Computed binding of a 66-residue minibinder to a PadR family transcriptional regulator

The target is a PadR family transcriptional regulator from Spirochaetia, shown here as a sequence that may be one domain of the protein. PadR proteins are bacterial regulators that bind DNA.

Target sequence: MSAIDLVLLGLLVREEQSAYDLARQIETHDLGEVVRLSIPAVYKNVKSLHERGYLAAREERRGEMPERTVYALTENGRDYFYSLMEKYAAEKVRYRFDFNSVIMNLDKVPKKRREKLLALVKERLEKSGDEAVAGLAAWQQKLPMTGAILRQVELVNRALLAWINAVTKEL

The site lies mostly on target helices, with Tyr20, Ala23, Ile26, Ile39, Pro40 and Tyr43 giving it a largely nonpolar character. Charged target residues surround these: Asp21, Arg24, Glu27 and Lys47 on helices, Arg62 and Glu67 in loops, and Arg68 on a strand beside Thr69. Ser18 and Pro66, both in loops, complete it.

Starting binder: GPTEQDVKDAVADFFAEQRATGRNPFRVDNASFRAIDARLGHDSAAMTLFFDLSAEESDEIRRAEQ

Computed backbone of the complex, before any changes:
């Protein structure tokens, strides 16, 4: 997936790293609700980026220990990074939440059930906001711009909570 | 350090455990990664081989399911 490519290229743009180094960073904290990047996907997509000529591989030897492969962006990899930056910056914004399927059908259930359903949506919004903040905060040292994403998550979650409270009052 | 056979054994044990628990072997959660990493001595090359062999095993499973 091209978004996974952009995340991996971004982690490598200023520092060559092994797939193991990247996996260790992802193991500590995932990017949660922002970008889904699993440890197996790190290994698979780094290898794919190398096979496609976007990464150069260099072997490191440590005495009798097996070599480790360290990756760095090639010139083509840097060009691809910039092209993906532009692509995703210009991409259409989508406001897709699965709970919209509940909202769309609220008038099809008795009024007493509507209150329960909205309470469930609100509870999930509260929990999801806390989880996303925790995940993103762990990345700020390595990826300082995630602080801007953290602020975005907080604002969106606050807006969604205000919205669900308004819908609940109108029942 | 871990040998190639140590890595093969780790892959086999991992897929056997996933099958026994009904978990998806195509998804290695953080706890599984930590356990495999510790078993393989935190060795970068061994871990790379683990995921290479795991990908091959996953592909064979998918082909068998057609």
């Amino acid at each position: 997936m091209s978004a996974i490519d952009l995340v991996l290229l971004g982690l490598l743009v200023r520092e060559e790293q092994s797939a193991y180094d990247l996996a260790r960073q992802i193991e500590t904290h995932d990017l949660g609700e922002v970008v889904r990047l699993s440890i197996p996907a790190v290994y698979k997509n780094v290898k794919s980026l190398h096979e496609r000529g976007y990464l150069a591989a260099r072997e490191e030897r440590r005495g009798e220990m097996p070599e480790r492969t360290v990756y760095a962006l090639t010139e083509n990899g840097r060009d691809y990074f910039y092209s993906l930056m532009e692509k995703y910056a210009a991409e259409k914004v989508r406001y897709r939440f699965d709970f919209n399927s509940v909202i769309m059908n609220l008038d099809k259930v008795p009024k007493k059930r509507r209150e329960k359903l909205l309470a469930l949506v609100k509870e999930r919004l509260e929990k999801s906001g806390d989880e996303a903040v925790a995940g993103l905060a762990a990345w700020q040292q390595k990826l300082p711009m995630t602080g801007a994403i953290l602020r975005q998550v907080e604002l969106v979650n606050r807006a969604l909570l205000a919205w669900i409270n308004a819908v609940t009052k109108e029942l | 350090g871990p040998t190639e056979q140590d890595v093969k054994d780790a892959v086999a044990d991992f897929f056997a455990e996933q099958r026994a628990t009904g978990r998806n072997p195509f998804r290695v959660d953080n706890a599984s990664f930590r356990a495999i990493d510790a078993r393989l001595g935190h060795d970068s090359a061994a871990m790379t081989l683990f995921f290479d062999l795991s990908a091959e095993e996953s592909d064979e499973i998918r082909r068998a399911e057609q």

The binder meets this site with a loop, its second helix and its third helix. Phe33 and Phe51 cover nonpolar ground, while Arg34, Asp37 and Asp52 pair with target charges. Everything here is computed, structures and outcomes alike; no binder was made or tested. Each step is compared with the parent, the best design so far.

The first step combines three mutations: phenylalanine 26 to tyrosine, valine 28 to glutamate and alanine 45 to isoleucine. In the parent, loop residue Val28 sits against target Pro40, which Phe26 only grazes, and helix 3 residue Ala45 lightly meets target Pro66 and Glu67. The triple mutant ranks far worse, and the parent stays. The model offers no reliable placement for the new side chains. One plausible factor is the charge brought to nonpolar Pro40, though the mutations cannot be separated.

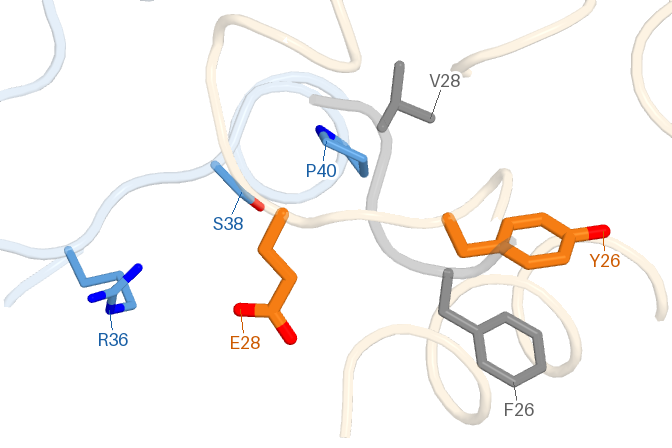
Close-up of valine 28 to glutamate and phenylalanine 26 to tyrosine, laid onto the earlier design's pose, with the old side chains gray, the new ones orange and target residues Arg36, Ser38 and Pro40 blue. The close-ups each come from a single predicted structure, whose polar contacts are dashed; the description keeps to bonds found in a majority of the models.

The next step is a single mutation, phenylalanine 33 to leucine. Phe33, on helix 2, lies against target Ala23, Arg24, Glu27 and Ile39. The change is expected to hurt binding badly, so it is dropped. The new pose is not trustworthy, but leucine is smaller and lacks the aromatic ring, which probably leaves this central contact underfilled.

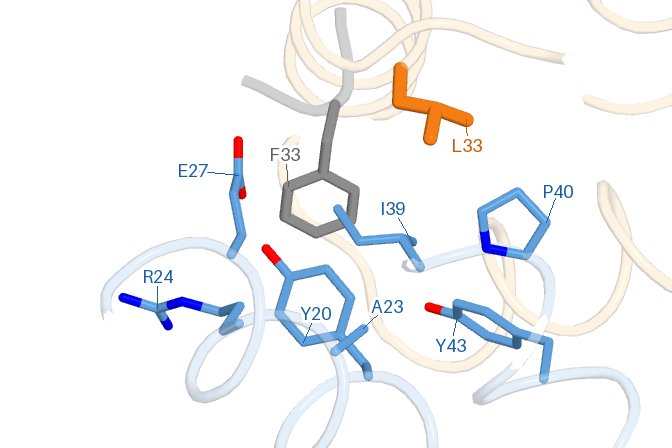
Close-up of phenylalanine 33 to leucine, with target residues Tyr20, Ala23, Arg24, Glu27, Ile39, Pro40 and Tyr43.

Phenylalanine 33 to tyrosine comes next, together with histidine 42 to phenylalanine and alanine 45 to histidine. His42, in a loop, only brushes target Tyr20, and Ala45 has its light contact with Pro66 and Glu67. This trio is predicted to destabilize the complex strongly, and the parent is kept. No dependable pose emerges. The added hydroxyl at position 33 may sit poorly in a mostly nonpolar contact, but the other two mutations could share the blame.

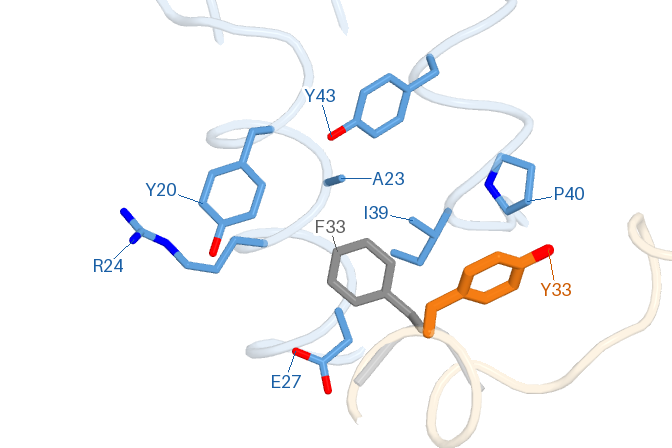
Close-up of phenylalanine 33 to tyrosine, with target residues Tyr20, Ala23, Arg24, Glu27, Ile39, Pro40 and Tyr43.

The following step mutates arginine 34 to aspartate, aspartate 37 to isoleucine and aspartate 43 to tyrosine. On helix 2, Arg34 forms a salt bridge with target Glu27, while Asp37 hydrogen-bonds to target Tyr20 and pairs with target Arg24. Asp43, in a loop, just reaches target Pro66. The result is a poorer predicted binder, and none of the three is retained. Although the new pose is uncertain, aspartate cannot replace arginine's attraction to Glu27, and isoleucine cannot replace aspartate's charge.

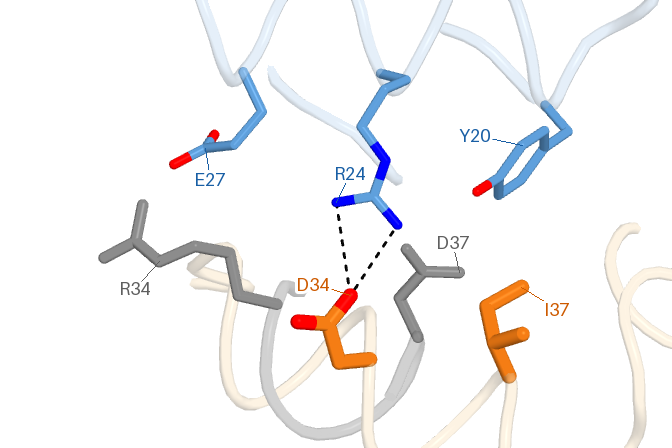
Close-up of aspartate 37 to isoleucine and arginine 34 to aspartate, with target residues Tyr20, Arg24 and Glu27.

Valine 28 to leucine is now paired with aspartate 52 to asparagine. Val28 rests on target Pro40, and Asp52, on helix 3, forms a salt bridge with target Lys47. Together they are expected to reduce affinity, leaving the parent in place. Leu28 still covers Pro40, whereas Asn52 only grazes Lys47. The lost charge pairing is a likely contributor, though the pair was not split.

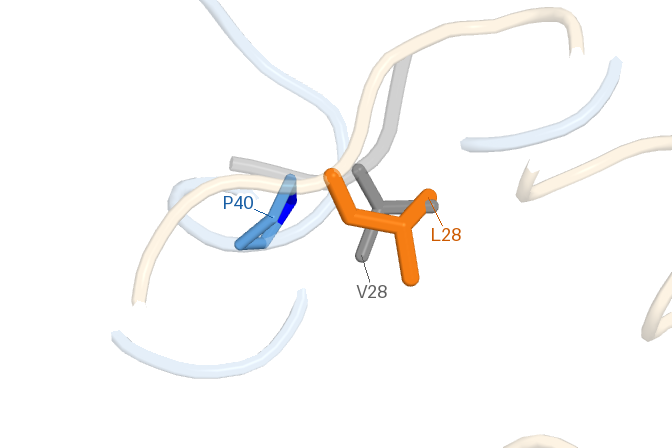
Close-up of valine 28 to leucine, with target residue Pro40.

Three mutations follow: arginine 34 to tyrosine, serine 44 to alanine and methionine 47 to leucine. Arg34 holds its salt bridge with target Glu27; Ser44 lies against target Tyr20 and Arg68, and Met47 against Tyr20, both from helix 3. The combination ranks far worse and is set aside. Its pose is unreliable, but tyrosine has no positive charge to offer Glu27, which may account for part of the loss.

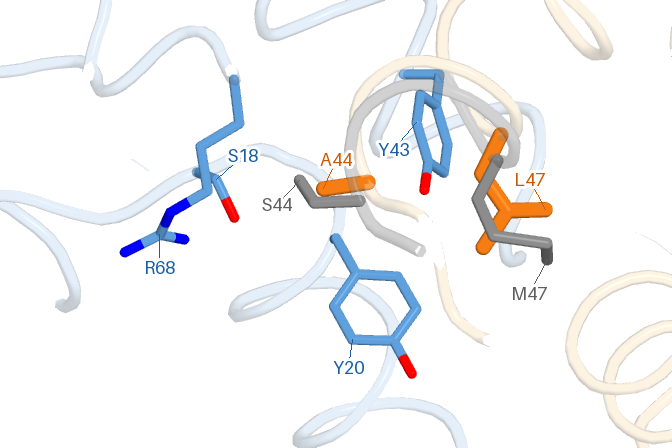
Close-up of serine 44 to alanine and methionine 47 to leucine, with target residues Ser18, Tyr20, Tyr43 and Arg68.

The next variant carries glutamine 5 to alanine, glutamine 18 to asparagine and asparagine 30 to aspartate. Gln5 and Gln18, on helix 1, have no lasting contact with the target. Asn30, on helix 2, hydrogen-bonds to the backbone of target Glu27. The variant is predicted to destabilize the complex, so the parent stands. Asp30 remains beside Glu27 but loses the hydrogen bond, and two negative charges now lie close together. That repulsion is the likeliest cause visible in the contacts.

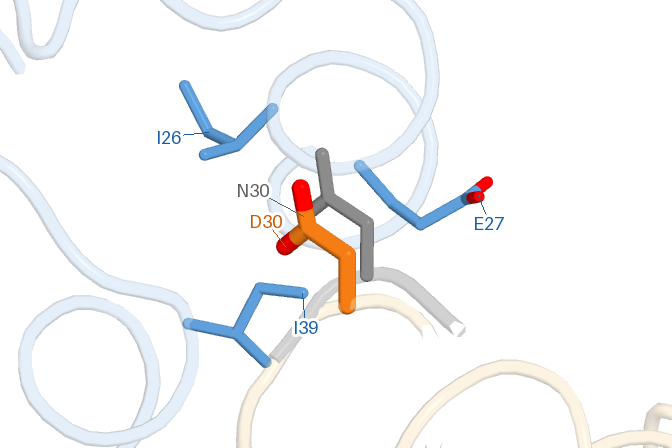
Close-up of asparagine 30 to aspartate, with target residues Ile26, Glu27 and Ile39.

Phenylalanine 33 to tyrosine returns in new company, with arginine 34 to tyrosine and methionine 47 to valine. These residues supply, in turn, the broad contact around target Ala23 and Ile39, the salt bridge with target Glu27, and a contact with target Tyr20. The triple mutant is a far poorer predicted binder and goes no further. No pose can be relied on. Losing the arginine's charge probably matters, but the separate effects remain unknown.

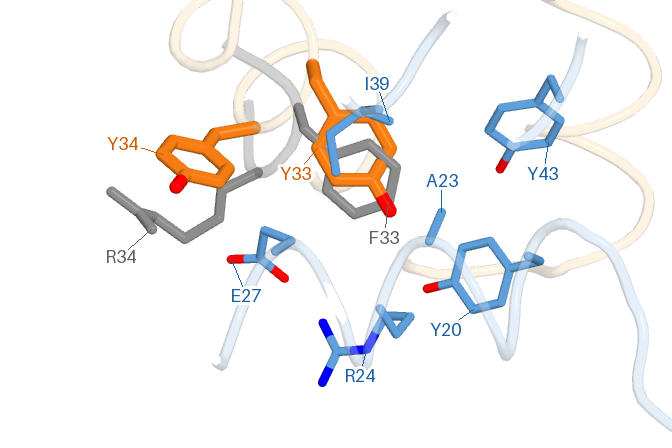
Close-up of phenylalanine 33 to tyrosine and arginine 34 to tyrosine, with target residues Tyr20, Ala23, Arg24, Glu27, Ile39 and Tyr43.

A single loop mutation comes next, aspartate 43 to serine. Asp43 makes only a slight contact with target Pro66. The mutation ranks worse, and aspartate stays. Ser43 lightly touches target Tyr20 instead, a small shift that does not explain the result.

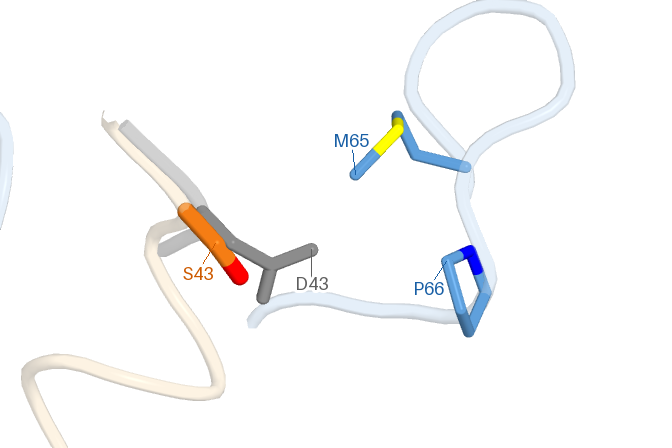
Close-up of aspartate 43 to serine, with target residues Met65 and Pro66.

Arginine 34 to serine is then joined by histidine 42 to methionine. Arg34 provides the salt bridge with target Glu27, and His42 has its faint contact with target Tyr20. The pair is expected to hurt binding severely, and neither mutation is adopted. The pose is not dependable, but serine is short and uncharged, so it probably cannot make up for the lost arginine.

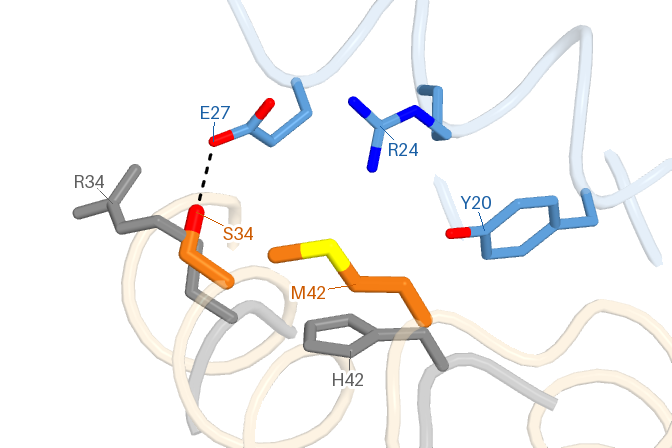
Close-up of arginine 34 to serine and histidine 42 to methionine, with target residues Tyr20, Arg24 and Glu27.

Two helix 3 mutations follow, serine 44 to glutamate and serine 54 to tryptophan. Ser44 lies against target Tyr20 and Arg68, while Ser54 has no steady target contact. The double mutant ranks better and becomes the new parent, carrying both mutations forward. Glu44 hydrogen-bonds to target Ser18 and forms salt bridges with target Arg62 and Arg68, despite the like charge of nearby Asp21. Trp54 covers target Pro40, and the unchanged Phe33 also gains contact with Tyr20. Added charge pairing and aromatic surface both plausibly help, but their shares are unresolved.

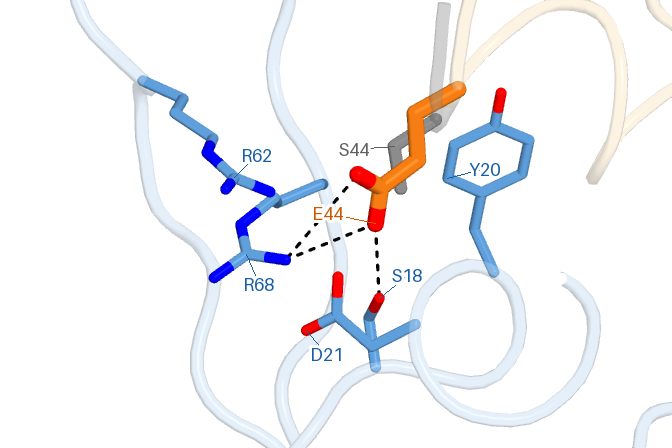
Close-up of serine 44 to glutamate, with target residues Ser18, Tyr20, Asp21, Arg62 and Arg68.

Lysine 8 to arginine is tried alone on helix 1, where Lys8 has no steady contact with the target. The predicted effect is essentially nil, and lysine is kept. Arg8 makes no steady contact either; the positive charge is also preserved, so a neutral outcome is unsurprising.

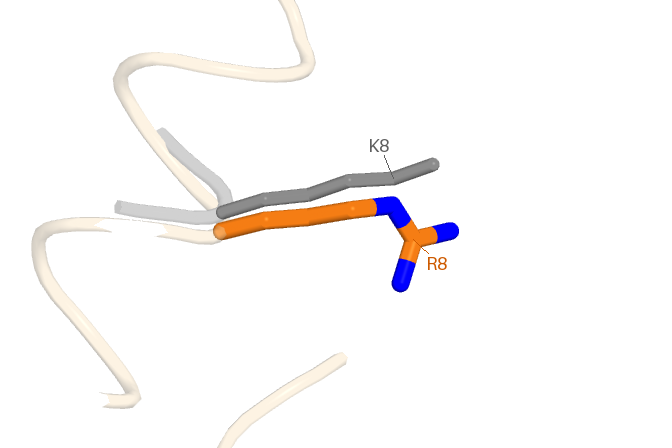
Close-up of lysine 8 to arginine, with no target residue close enough to be drawn.

Phenylalanine 51 to glutamate is combined with aspartate 52 to threonine. On helix 3, Phe51 covers target Ile39, Pro40 and Tyr43, and in this parent Asp52 only lightly meets target Lys47. The pair is predicted to destabilize the complex strongly, so both original residues stay. Glu51 keeps only the contact with Tyr43, and Thr52 has none that lasts. Replacing a large aromatic with a charged side chain on nonpolar ground is the probable main fault, although the mutations were made together.

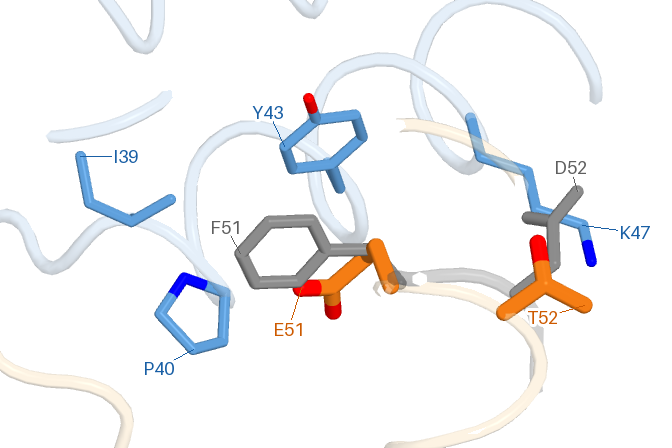
Close-up of phenylalanine 51 to glutamate and aspartate 52 to threonine, with target residues Ile39, Pro40, Tyr43 and Lys47.

The next step tests glutamate 44 to valine by itself. Glu44 has the hydrogen bond to target Ser18 and the salt bridges with target Arg62 and Arg68. Valine makes a poorer predicted binder, and glutamate remains in the parent. Val44 still lies against Tyr20 and Arg68, but it cannot form the polar links, which suggests that they are worth more than the nearby repulsion from Asp21 costs.

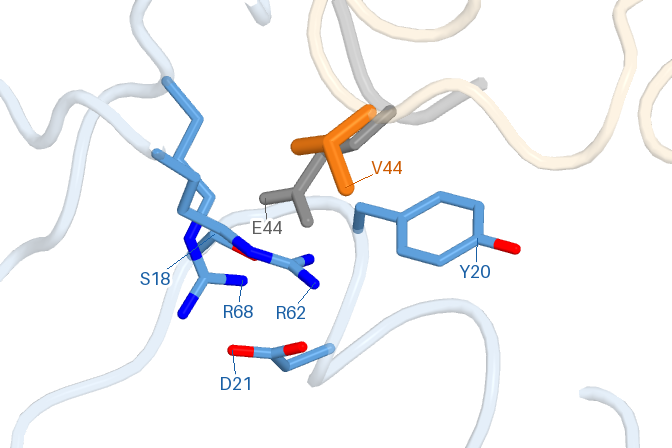
Close-up of glutamate 44 to valine, with target residues Ser18, Tyr20, Asp21, Arg62 and Arg68.

Glutamate 44 to alanine, threonine 48 to alanine and phenylalanine 51 to glutamate are then made together. Glu44 brings its polar links and Phe51 its nonpolar cover, while Thr48, also on helix 3, lightly touches target Tyr43. This variant ranks far worse and is discarded. Ala44 retains only the contacts with Tyr20 and Arg68, Ala48 is little changed, and Glu51 reaches only Tyr43. Loss of charge pairing at 44 and of aromatic cover at 51 are both likely contributors.

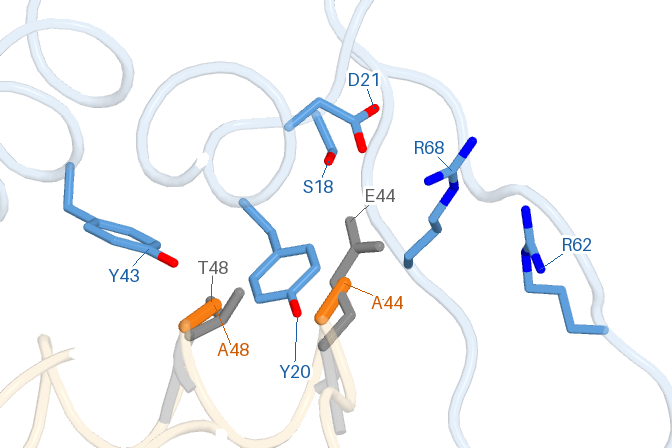
Close-up of glutamate 44 to alanine and threonine 48 to alanine, with target residues Ser18, Tyr20, Asp21, Tyr43, Arg62 and Arg68.

Helix 2 is altered at three positions next: phenylalanine 33 to histidine, arginine 34 to tyrosine and aspartate 37 to glutamate. Phe33 spans target Tyr20, Ala23, Arg24, Glu27 and Ile39; Arg34 pairs with Glu27; Asp37 bonds to Tyr20 and pairs with Arg24. The combination is expected to reduce affinity greatly, and the parent is unchanged. No reliable pose is available. Histidine is more polar than phenylalanine, and tyrosine lacks arginine's charge, so either could contribute.

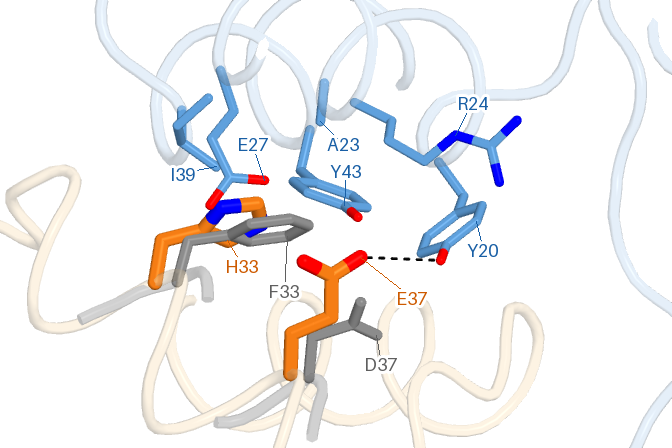
Close-up of phenylalanine 33 to histidine and aspartate 37 to glutamate, with target residues Tyr20, Ala23, Arg24, Glu27, Ile39 and Tyr43.

Threonine 48 to aspartate is a single mutation at the position that lightly touches target Tyr43. It is predicted to stabilize the complex and joins the parent. Asp48 has faint contacts with target Ala19, Tyr43 and Thr69. The gain belongs to this mutation alone, but such slight contacts do not fully explain it.

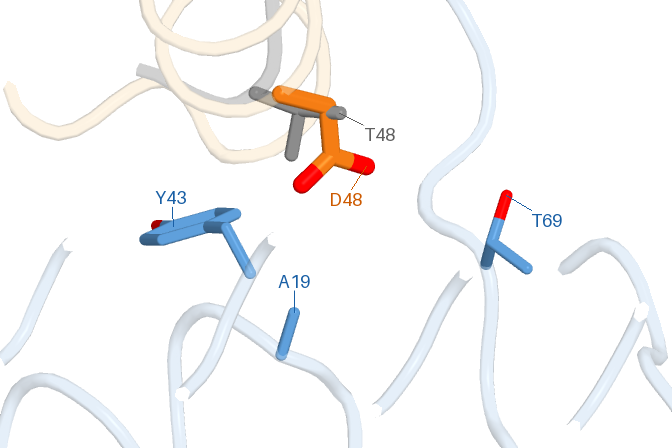
Close-up of threonine 48 to aspartate, with target residues Ala19, Tyr43 and Thr69.

Alanine 10 to valine, on helix 1, is grouped with arginine 27 to glutamate and aspartate 43 to serine, both in loops. None of the three original residues has a steady target contact in this parent. The group is a better predicted binder, and all three mutations are carried forward. Val10 and Glu27 still make no steady contact, while Ser43 only grazes target Pro66. The contacts leave the gain unexplained, and serine 43, which ranked worse alone in the starting design, cannot be given the credit.

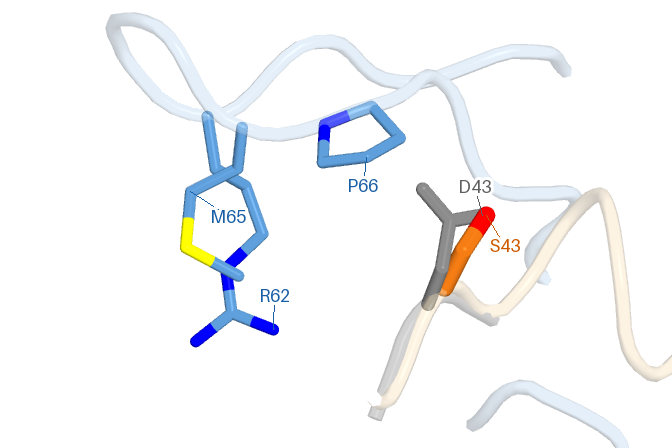
Close-up of aspartate 43 to serine, with target residues Arg62, Met65 and Pro66.

Phenylalanine 33 to tryptophan is paired with aspartate 37 to arginine. Phe33 now lies against target Ala23, Arg24, Glu27 and Ile39, and Asp37 hydrogen-bonds to target Tyr20. The double mutant ranks worse, and the parent is retained. Trp33 shifts to Ile39 and Pro40. Arg37 gains a salt bridge with Glu27 but sits near the like charge of Arg24, and the unchanged binder residue Met47 gains contact with Tyr43. The new contacts evidently do not compensate; repulsion at Arg24 may be one reason.

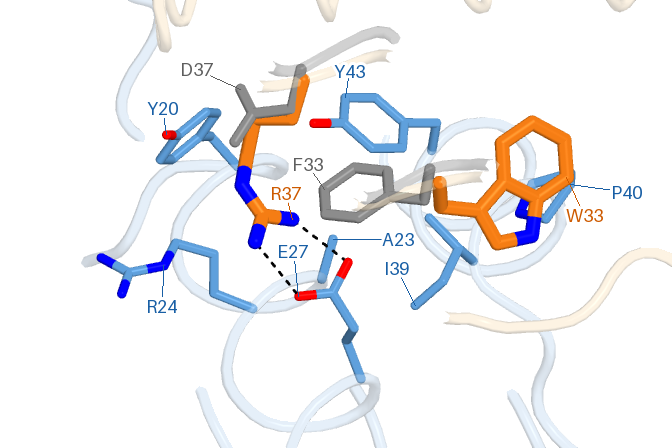
Close-up of phenylalanine 33 to tryptophan and aspartate 37 to arginine, with target residues Tyr20, Ala23, Arg24, Glu27, Ile39, Pro40 and Tyr43.

The best design is therefore the parent of that last step. It carries serine 44 to glutamate, serine 54 to tryptophan, threonine 48 to aspartate, alanine 10 to valine, arginine 27 to glutamate and aspartate 43 to serine, and it ranks far better than the starting design, with a confidently predicted interface.

Final binder: GPTEQDVKDVVADFFAEQRATGRNPFEVDNASFRAIDARLGHSEAAMDLFFDLWAEESDEIRRAEQ

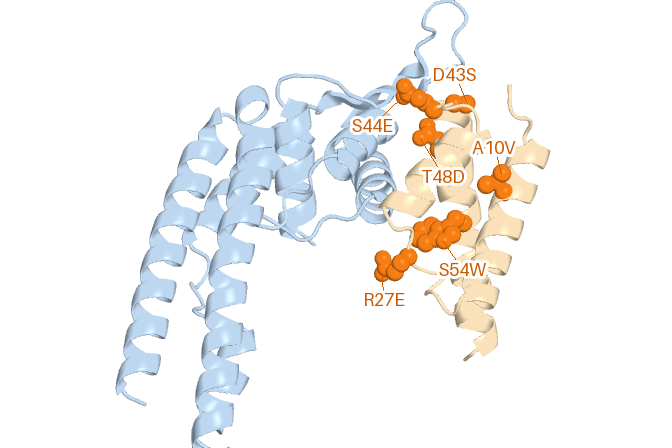
The whole final complex, with the target pale blue, the binder pale orange and the side chains that differ from the start shown as orange spheres.

Overall, the predictions favor a binder that sets aromatic side chains against the target's nonpolar patch and matches the charges around it. Phenylalanine at position 33 is the best choice seen: leucine alone is much worse, and tyrosine, histidine and tryptophan all appear in losing combinations. Position 51 also appears to need a large nonpolar side chain, since both variants with glutamate there fall far behind, though never as a single mutation. Tryptophan at 54 is a promising addition over target Pro40, but it arrived together with glutamate 44.

Among the charged positions, glutamate 44 has the clearest support, because valine alone is worse where target Arg62 and Arg68 are within reach. Arginine 34 suits target Glu27, and every variant that replaces it loses, always alongside other mutations. Aspartate 37, facing Tyr20 and Arg24, and aspartate 52, facing Lys47, look worth keeping on similarly shared evidence. Asparagine 30 is preferable to aspartate beside Glu27, with the same reservation. Aspartate 48 helps on its own, for reasons the contacts leave open.

What to avoid is charge on the nonpolar patch, like charges placed together without compensation, and the loss of an existing salt bridge. Positions away from the interface are less predictable: lysine 8 tolerates arginine, while the combined gain from valine 10, glutamate 27 and serine 43 offers no clear contact rule.